# Editing a minibinder against a pyocin S6 family immunity protein

The target is a pyocin S6 family toxin immunity protein from the Pseudomonas syringae group.

Target sequence: MAERHRNTVEVIFLSISGFYSDSWDDSLQYEGDITQELEPGVLAAMGWASMQHVPPDEHILTADQVKAVMKILGDPVRNDLVYYIGASVKRIPLPS

Starting 80-residue minibinder: NESYIAYERFLRLLTLVREAIIIVENKNVTEEELQEAIREFKEAFAEIAPDMGGQTVREARAQLQHFINKLEKAWRAKNQ

The two are predicted to dock like this:
Amino acid sequence: MAERHRNTVEVIFLSISGFYSDSWDDSLQYEGDITQELEPGVLAAMGWASMQHVPPDEHILTADQVKAVMKILGDPVRNDLVYYIGASVKRIPLPS
Amino acid sequence: NESYIAYERFLRLLTLVREAIIIVENKNVTEEELQEAIREFKEAFAEIAPDMGGQTVREARAQLQHFINKLEKAWRAKNQ
Repeated sequence: MAERHRNTVEVIFLSISGFYSDSWDDSLQYEGDITQELEPGVLAAMGWASMQHVPPDEHILTADQVKAVMKILGDPVRNDLVYYIGASVKRIPLPS
Repeated sequence: NESYIAYERFLRLLTLVREAIIIVENKNVTEEELQEAIREFKEAFAEIAPDMGGQTVREARAQLQHFINKLEKAWRAKNQ
């Protein structure tokens, strides 16, 4: 309801986070938002048929999944990180 | 103000997970007890999340999952 008053819509998108696998430092080391253009490839790499099939939790990526997803994103794989992917929400203006 | 309070509650939740990791490293904890604790941590986050900002919720959810994975790893290391 509130989003209609602001002429915006909520868009669900995939986001990837990376944290050190073996460190006292708990801070976020990598963040990657999946654009709508790249979304189908990332869903396929995760074995998800569509955004509707993405479970609500954060999901750890296997080594093979990290390799596939980072290739799609054009980013290097960091072997010192553990990566997680989940659905996120952002607000965008409605097209006029 | 609600956003700040929610963030403080989230930081306390992370402290509880960190304490659980220490407990698991030093005591025998059953798999059932571990899964109950994880469920409670996720339920606590679900109560906090509606009051957090959108970008903050995304980062917090990822951070919580990372702490939970560390907890599970600590448990597996003790219970191989």

The target's site combines strands bearing aromatic F13, F19 and Y84 and acidic E31 and D33 with loops bearing acidic D26, D57 and E58. The binder meets it mainly through helix 3. Every complex here is modelled and every outcome predicted, not measured.

Each mutant is built on the running best, initially the starting design. Edited residues belong to the binder, and the partners they touch belong to the target.

## 1. Q55->H, R58->T, Q63->I

On helix 3, Q55 grazes E31, while R58 rests against F13, S15 and S88 and forms salt bridges with E31 and D33. Q63 touches F19 and hydrogen-bonds to the D26 backbone.

Per the model, these edits probably impair recognition severely. No reliable placement emerges. Losing the positive charge at 58 is a plausible cause, though no edit is isolated.

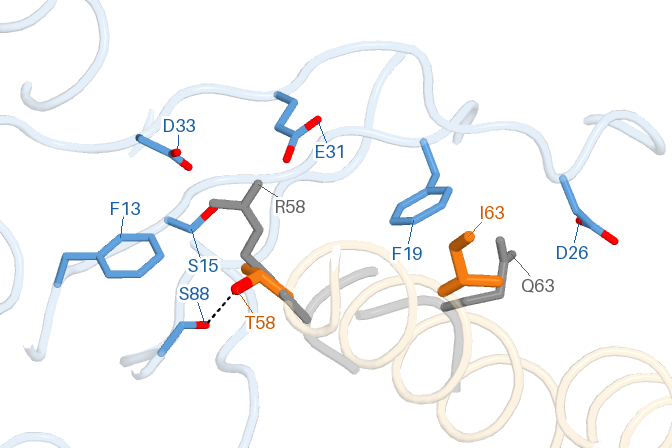
R58->T and Q63->I near target F19, D26, E31 and D33, with old side chains gray, new ones orange and target residues blue. Here and below, any dashes link polar atoms that lie close in one sampled model; the discussion ignores those that don't recur across predictions.

## 2. R61->P, F67->Y, K73->H

Along helix 3, R61 pairs with E58 and hydrogen-bonds to the A87 backbone, F67 lies against D26, and K73 brushes S21.

Flag on this mutant: possible loss of predicted affinity. Y67 gains a hydrogen bond to D26, H73 has no lasting partner, and P61 merely touches E58. Proline gives up both polar links and may strain the helix.

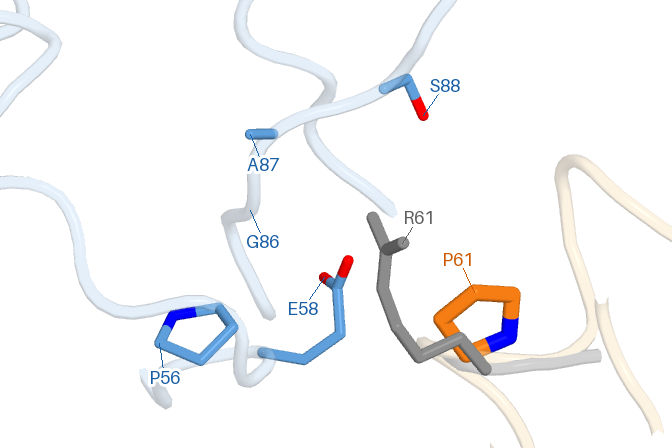
R61->P beside target P56, E58 and A87.

## 3. R18->K, R58->H, R61->F, H66->F

R18 on helix 1 pairs with D26. On helix 3, R58 bridges E31 and D33, R61 pairs with E58, and H66 touches F19 and hydrogen-bonds to Y84.

Here's my read: probably a large loss in computed affinity. The model cannot place the binder with confidence, perhaps because this acidic site loses two positive partners at once.

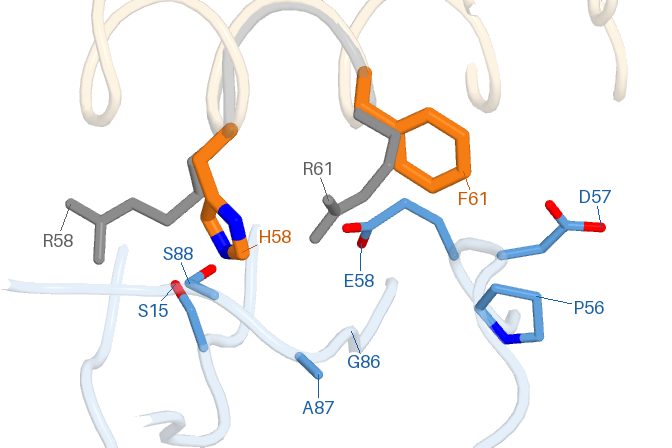
R58->H and R61->F overlaid on the earlier pose, near target S15, E58 and S88.

## 4. R18->E, R61->T, Q63->F, F67->M

R18, Q63 and F67 all contact target D26, while R61 pairs with E58.

Per the model, recognition probably suffers greatly. The binding arrangement is uncertain, but E18 would bring a negative charge toward D26, and T61 cannot form a salt bridge.

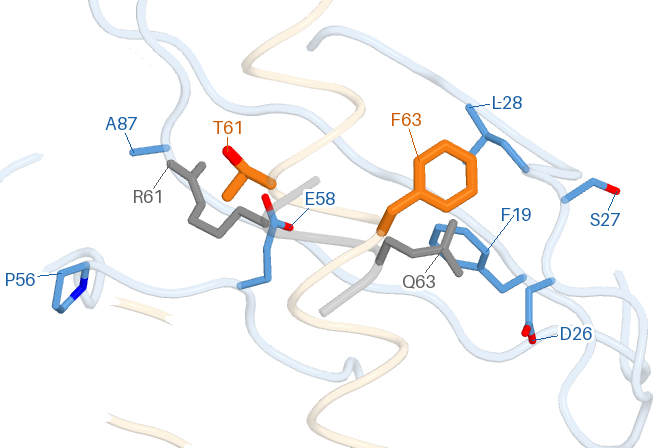
Q63->F and R61->T near target F19, D26 and E58.

## 5. K42->D, A62->M, H66->L

K42 on helix 2 pairs with D57. On helix 3, A62 and H66 sit against F19, and H66 hydrogen-bonds to Y84.

Flag on these edits: possible large loss of predicted affinity. No dependable complex results. Repulsion from D57, crowding at F19 and a missing bond to Y84 could each contribute.

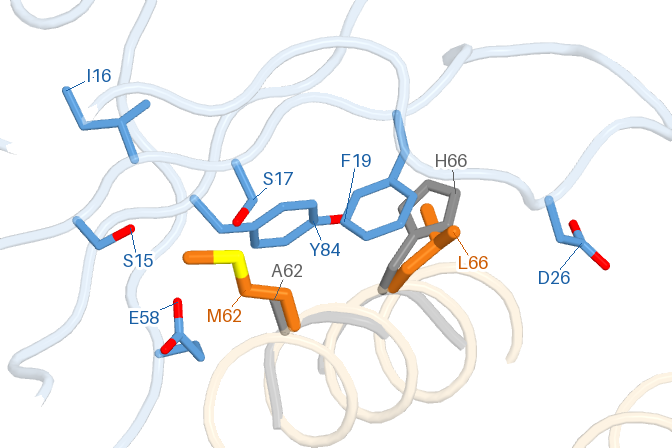
H66->L and A62->M overlaid on the earlier pose, near target S17, F19 and Y84.

## 6. G54->D, R61->K, Q63->R

G54, early in helix 3, has no lasting partner. R61 engages E58 and the A87 backbone, and Q63 meets F19 and the D26 backbone.

Here's my read: probably a large gain in predicted affinity, and this mutant becomes the running best. D54 forms a salt bridge with R91 and hydrogen-bonds to its backbone. K61 lies along D57 and E58, bonding to the P56 and A87 backbones. R63 keeps F19 and pairs with D26, while binder K70 loses its bridge to that acid. The added charge pairs plausibly outweigh those surrendered.

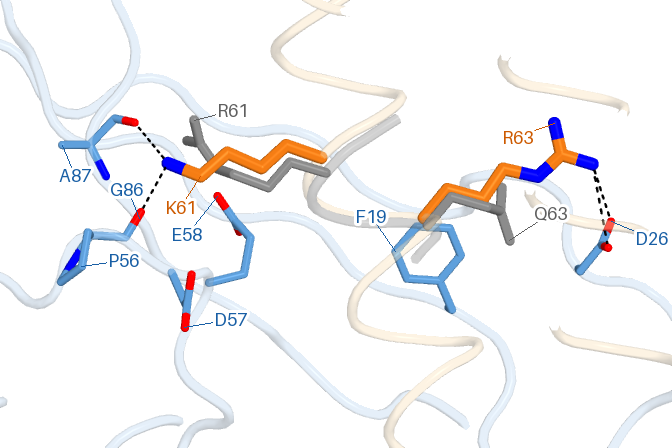
R61->K and Q63->R near target F19, D26, P56 and E58.

## 7. R63->Y, H66->M, F67->Y

R63 pairs with D26, H66 hydrogen-bonds to Y84, and both touch F19. F67 rests against D26.

Per the model, this trio probably weakens recognition sharply. Y63 bonds to the D26 and L28 backbones, Y67 bonds to D26, and M66 still touches F19 and Y84. These contacts apparently cannot replace the salt bridge and the Y84 hydrogen bond.

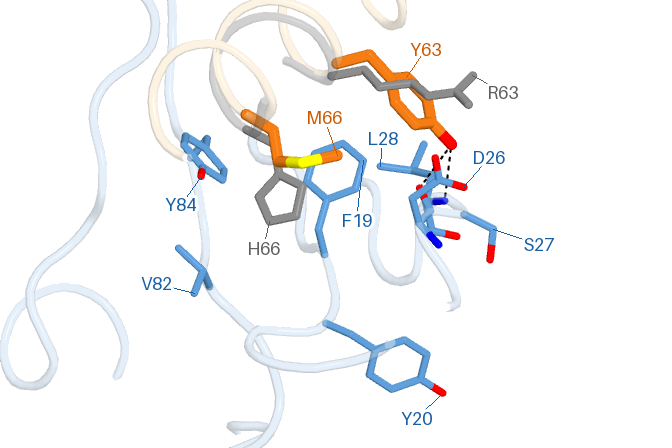
R63->Y and H66->M near target F19, D26, L28 and Y84.

## 8. Q55->E, K61->R, A62->L, F67->L

Q55 hydrogen-bonds to E31, and K61 to the P56 and A87 backbones. A62 touches F19 and E58, and F67 touches D26.

Flag on this set: possible loss of modelled affinity. E55 lets go of E31, R61 trades the backbone bonds for an E58 salt bridge, and L67 stays against D26. L62 additionally reaches S17 and L28. Its bulk may nudge the helix, since binder D54 and R58 both shed contacts.

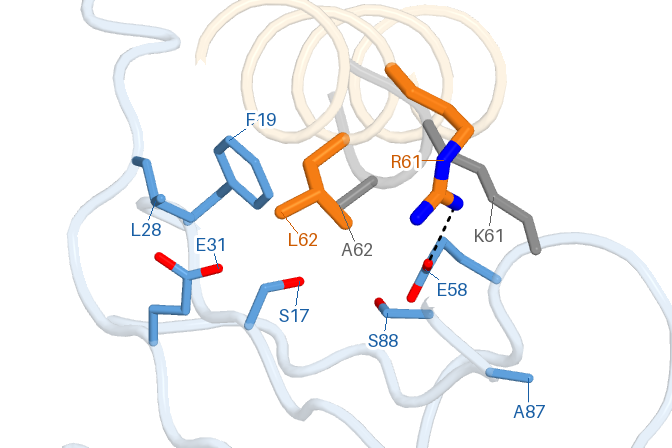
A62->L and K61->R near target S17, F19, L28 and E58.

## 9. R58->F, K70->R

R58 bridges E31 and D33, while K70, farther along helix 3, skims S23 and D26.

Here's my read: probably a steep drop in predicted affinity. The binder finds no convincing position. The likelier culprit is F58, whose ring cannot balance the two acids.

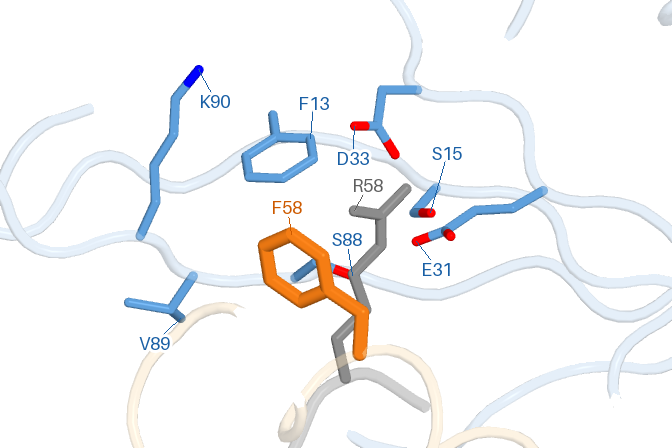
R58->F among target F13, S15, E31 and D33.

## 10. G53->D, F67->N

G53, in the loop before helix 3, makes no persistent contact. F67 leans on D26.

Per the model, this pair probably enhances recognition, and both edits join the running best. N67 hydrogen-bonds to D26, and a small amide plausibly suits that carboxylate better than a hydrophobic ring does. D53 has no steady partner, so contacts cannot explain any part it plays.

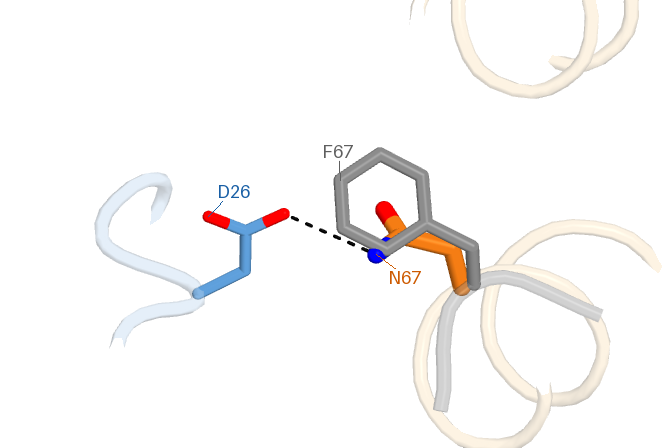
F67->N beside target D26.

## 11. M52->E, K61->R, A62->R, N67->H

Loop residue M52 has no regular partner. K61 bonds to the P56 backbone, A62 touches F19 and E58, and N67 bonds to D26.

Flag on this mutant: possible major loss of predicted affinity. Its placement is unresolved. Arginine may be too large for the space at 62, though the other edits could share responsibility.

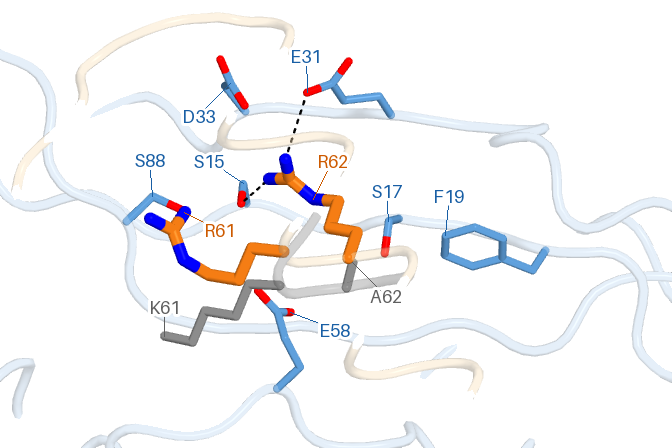
A62->R and K61->R near target S17, F19, E31 and E58.

## 12. L14->I, K42->L, Q65->L

L14 on helix 1 grazes D26, K42 pairs with D57, and Q65 on helix 3 lies against E58 and Y84.

Here's my read: probably a large loss in modelled affinity. I14 still grazes D26, but L42 disengages and L65 keeps only E58. Binder D54 and R58 also lose contacts, suggesting that the D57 bridge or the Y84 contact helps seat the binder.

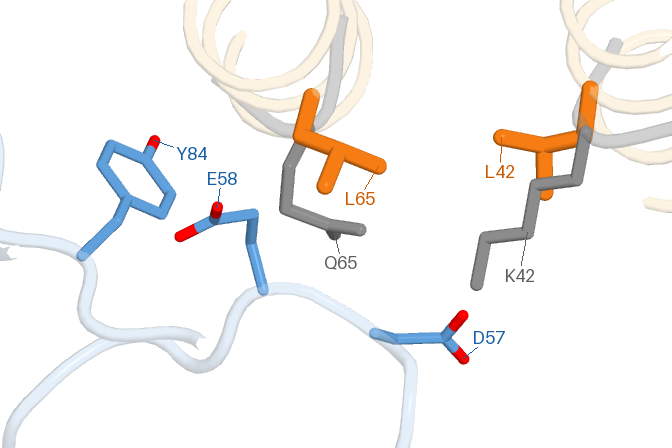
Q65->L and K42->L near target D57, E58 and Y84.

## 13. R18->F, D51->H, D54->E

R18 pairs with D26, D51 on helix 2 brushes M1, and D54 touches V89 while bonding to R91.

Per the model, these edits probably impair recognition. E54 keeps both links to R91 and touches K90, H51 has no stable contact, and F18 only skims D26. The broken D26 salt bridge is the simplest explanation.

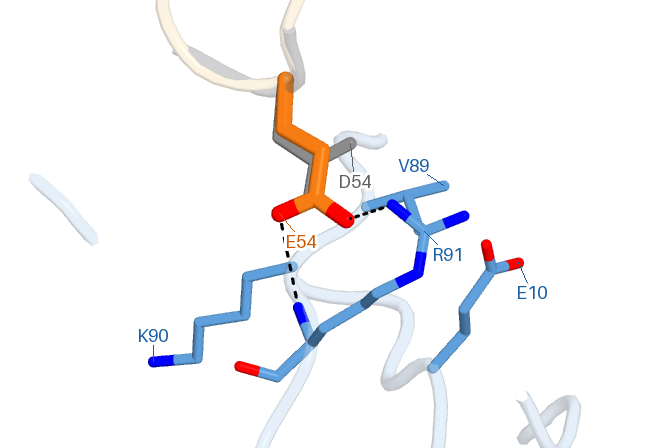
D54->E near target V89, K90 and R91.

## 14. K42->T, P50->W, D54->I, N69->F

K42 pairs with D57, and D54 with R91. P50 on helix 2 grazes M1, and N69 on helix 3 hydrogen-bonds to Y84.

Flag on this group: possible large loss of computed affinity. T42 and W50 lack steady partners, I54 touches K90, and F69 rests against I60 and Y84. Binder R58 and K61 lose contacts too. Nonpolar contact seems a poor substitute for the lost salt bridges.

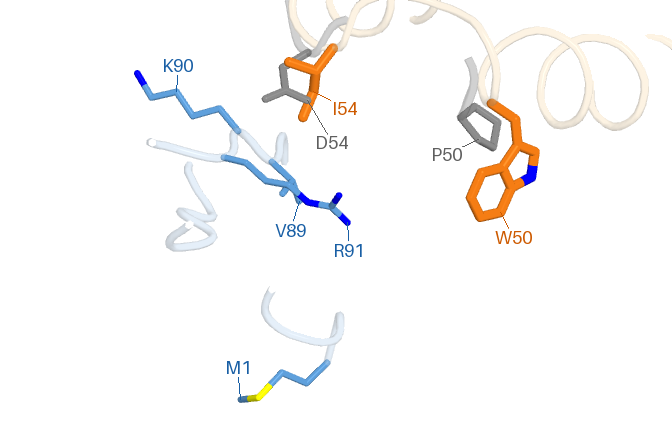
D54->I and P50->W near target M1, K90 and R91.

## 15. A62->L, Q65->F, H66->V

A62 touches F19 and E58, and Q65 touches E58 and Y84. H66 sits against F19 and hydrogen-bonds to Y84 and the Y20 backbone.

Here's my read: probably much lower predicted affinity. The binder docks differently, with L62 against V82 and Y84, F65 against F19, W24 and D26, and V66 against F19, E58 and Y84. This greasier face may no longer specify the original orientation.

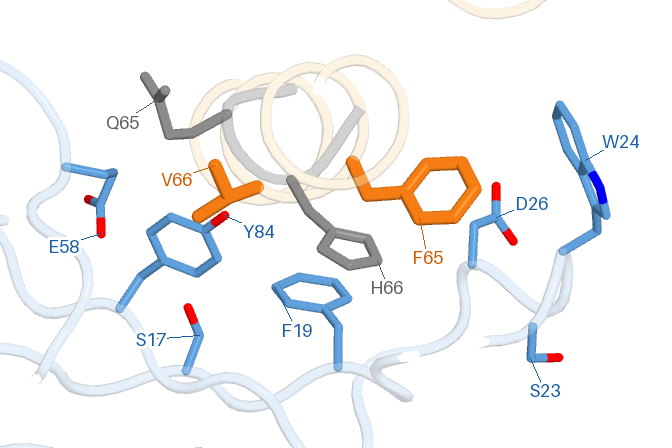
H66->V and Q65->F near target F19, W24, D26 and Y84.

## 16. R18->N, K42->N, N67->H, N69->V

R18 and K42 form salt bridges with D26 and D57, respectively. N67 hydrogen-bonds to D26, and N69 to Y84.

Per the model, recognition probably deteriorates badly. No trustworthy arrangement appears, possibly because helices 1 and 2 both lose their charged anchors.

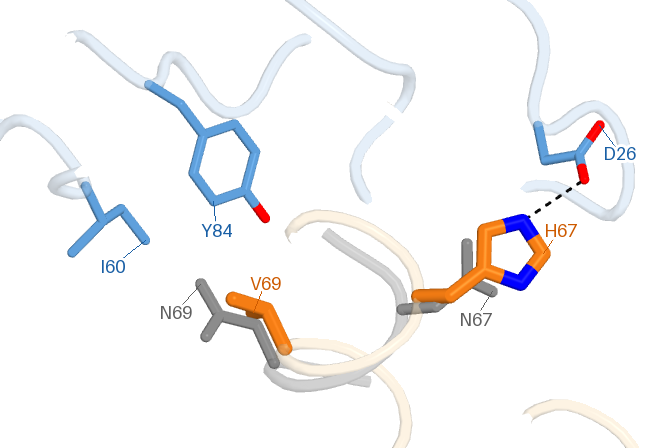
N69->V and N67->H near target D26, I60 and Y84.

## 17. Y4->E, R58->K, E59->Q, N69->H

Y4 on helix 1 has no lasting contact. R58 bridges E31 and D33 and bonds to S15 and the G32 backbone. Its neighbour E59 touches L28, and N69 bonds to Y84.

Flag on these edits: possible gain in predicted affinity, making this the running best. K58 keeps both salt bridges and touches F13, Q59 adds a hydrogen bond to E31, and H69 trades its hydrogen bond for contact spanning I60 and Y84. E4 remains unengaged. Replacing an acid with an amide beside target E31 plausibly helps, but its effect is not isolated.

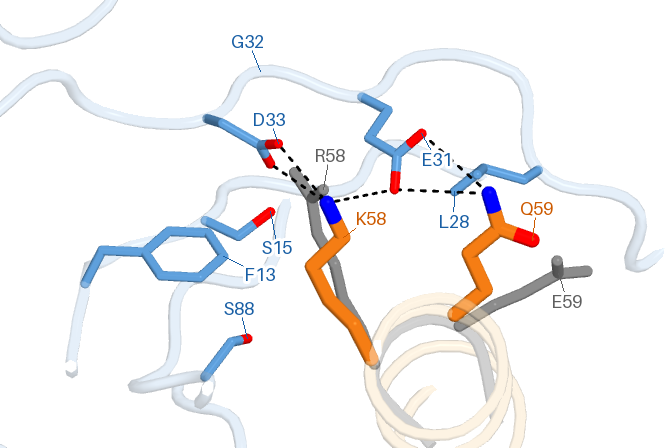
R58->K and E59->Q near target F13, L28, E31 and D33.

## 18. E2->D, K58->F, N67->D, K70->L

E2 on helix 1 brushes R4, K58 bridges E31 and D33, N67 bonds to D26, and K70 bonds to the S23 backbone.

Here's my read: probably a heavy loss in predicted affinity. The model settles on no clear complex. Likely causes are the missing charge at 58 and an acid facing target D26.

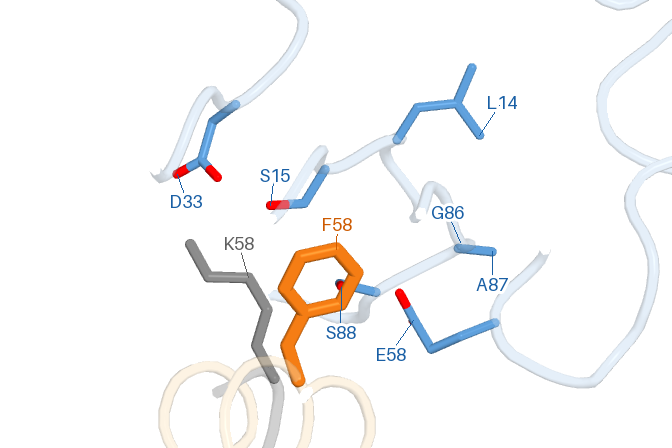
K58->F overlaid on the earlier pose, near target S15, D33 and S88.

## What this target wants

The overall best is mutant 17, predicted to be far better than the start, with a confidently modelled interface. It carries Y4->E, G53->D, G54->D, R58->K, E59->Q, R61->K, Q63->R, F67->N and N69->H.

Final sequence: NESEIAYERFLRLLTLVREAIIIVENKNVTEEELQEAIREFKEAFAEIAPDMDDQTVKQAKARLQHNIHKLEKAWRAKNQ

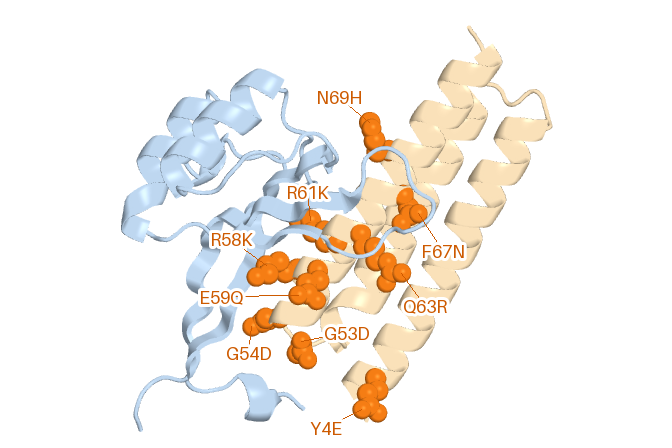
The final complex, with the target pale blue, the binder pale orange and side chains that differ from the start as orange spheres.

Because edits come in groups, preferences at single positions are inferences. The predictions favor positive binder residues facing the target's acids: R18 and R63 at D26, K42 at D57, lysine or arginine at 58 for E31 and D33, and K61 along the P56 to E58 loop. An acid at binder position 54 complements target R91.

They also favor neutral hydrogen-bonding groups beside those acids, with binder Q55 and Q59 at E31 and N67 at D26. Over target F19 and Y84, they prefer a small A62 and polar Q65, H66 and H69.

The predictions disfavor bulk at 62, proline at 61, uncharged residues at 58, acids facing the target's acids, and hydrophobic replacements for H66 or the salt-bridging residues.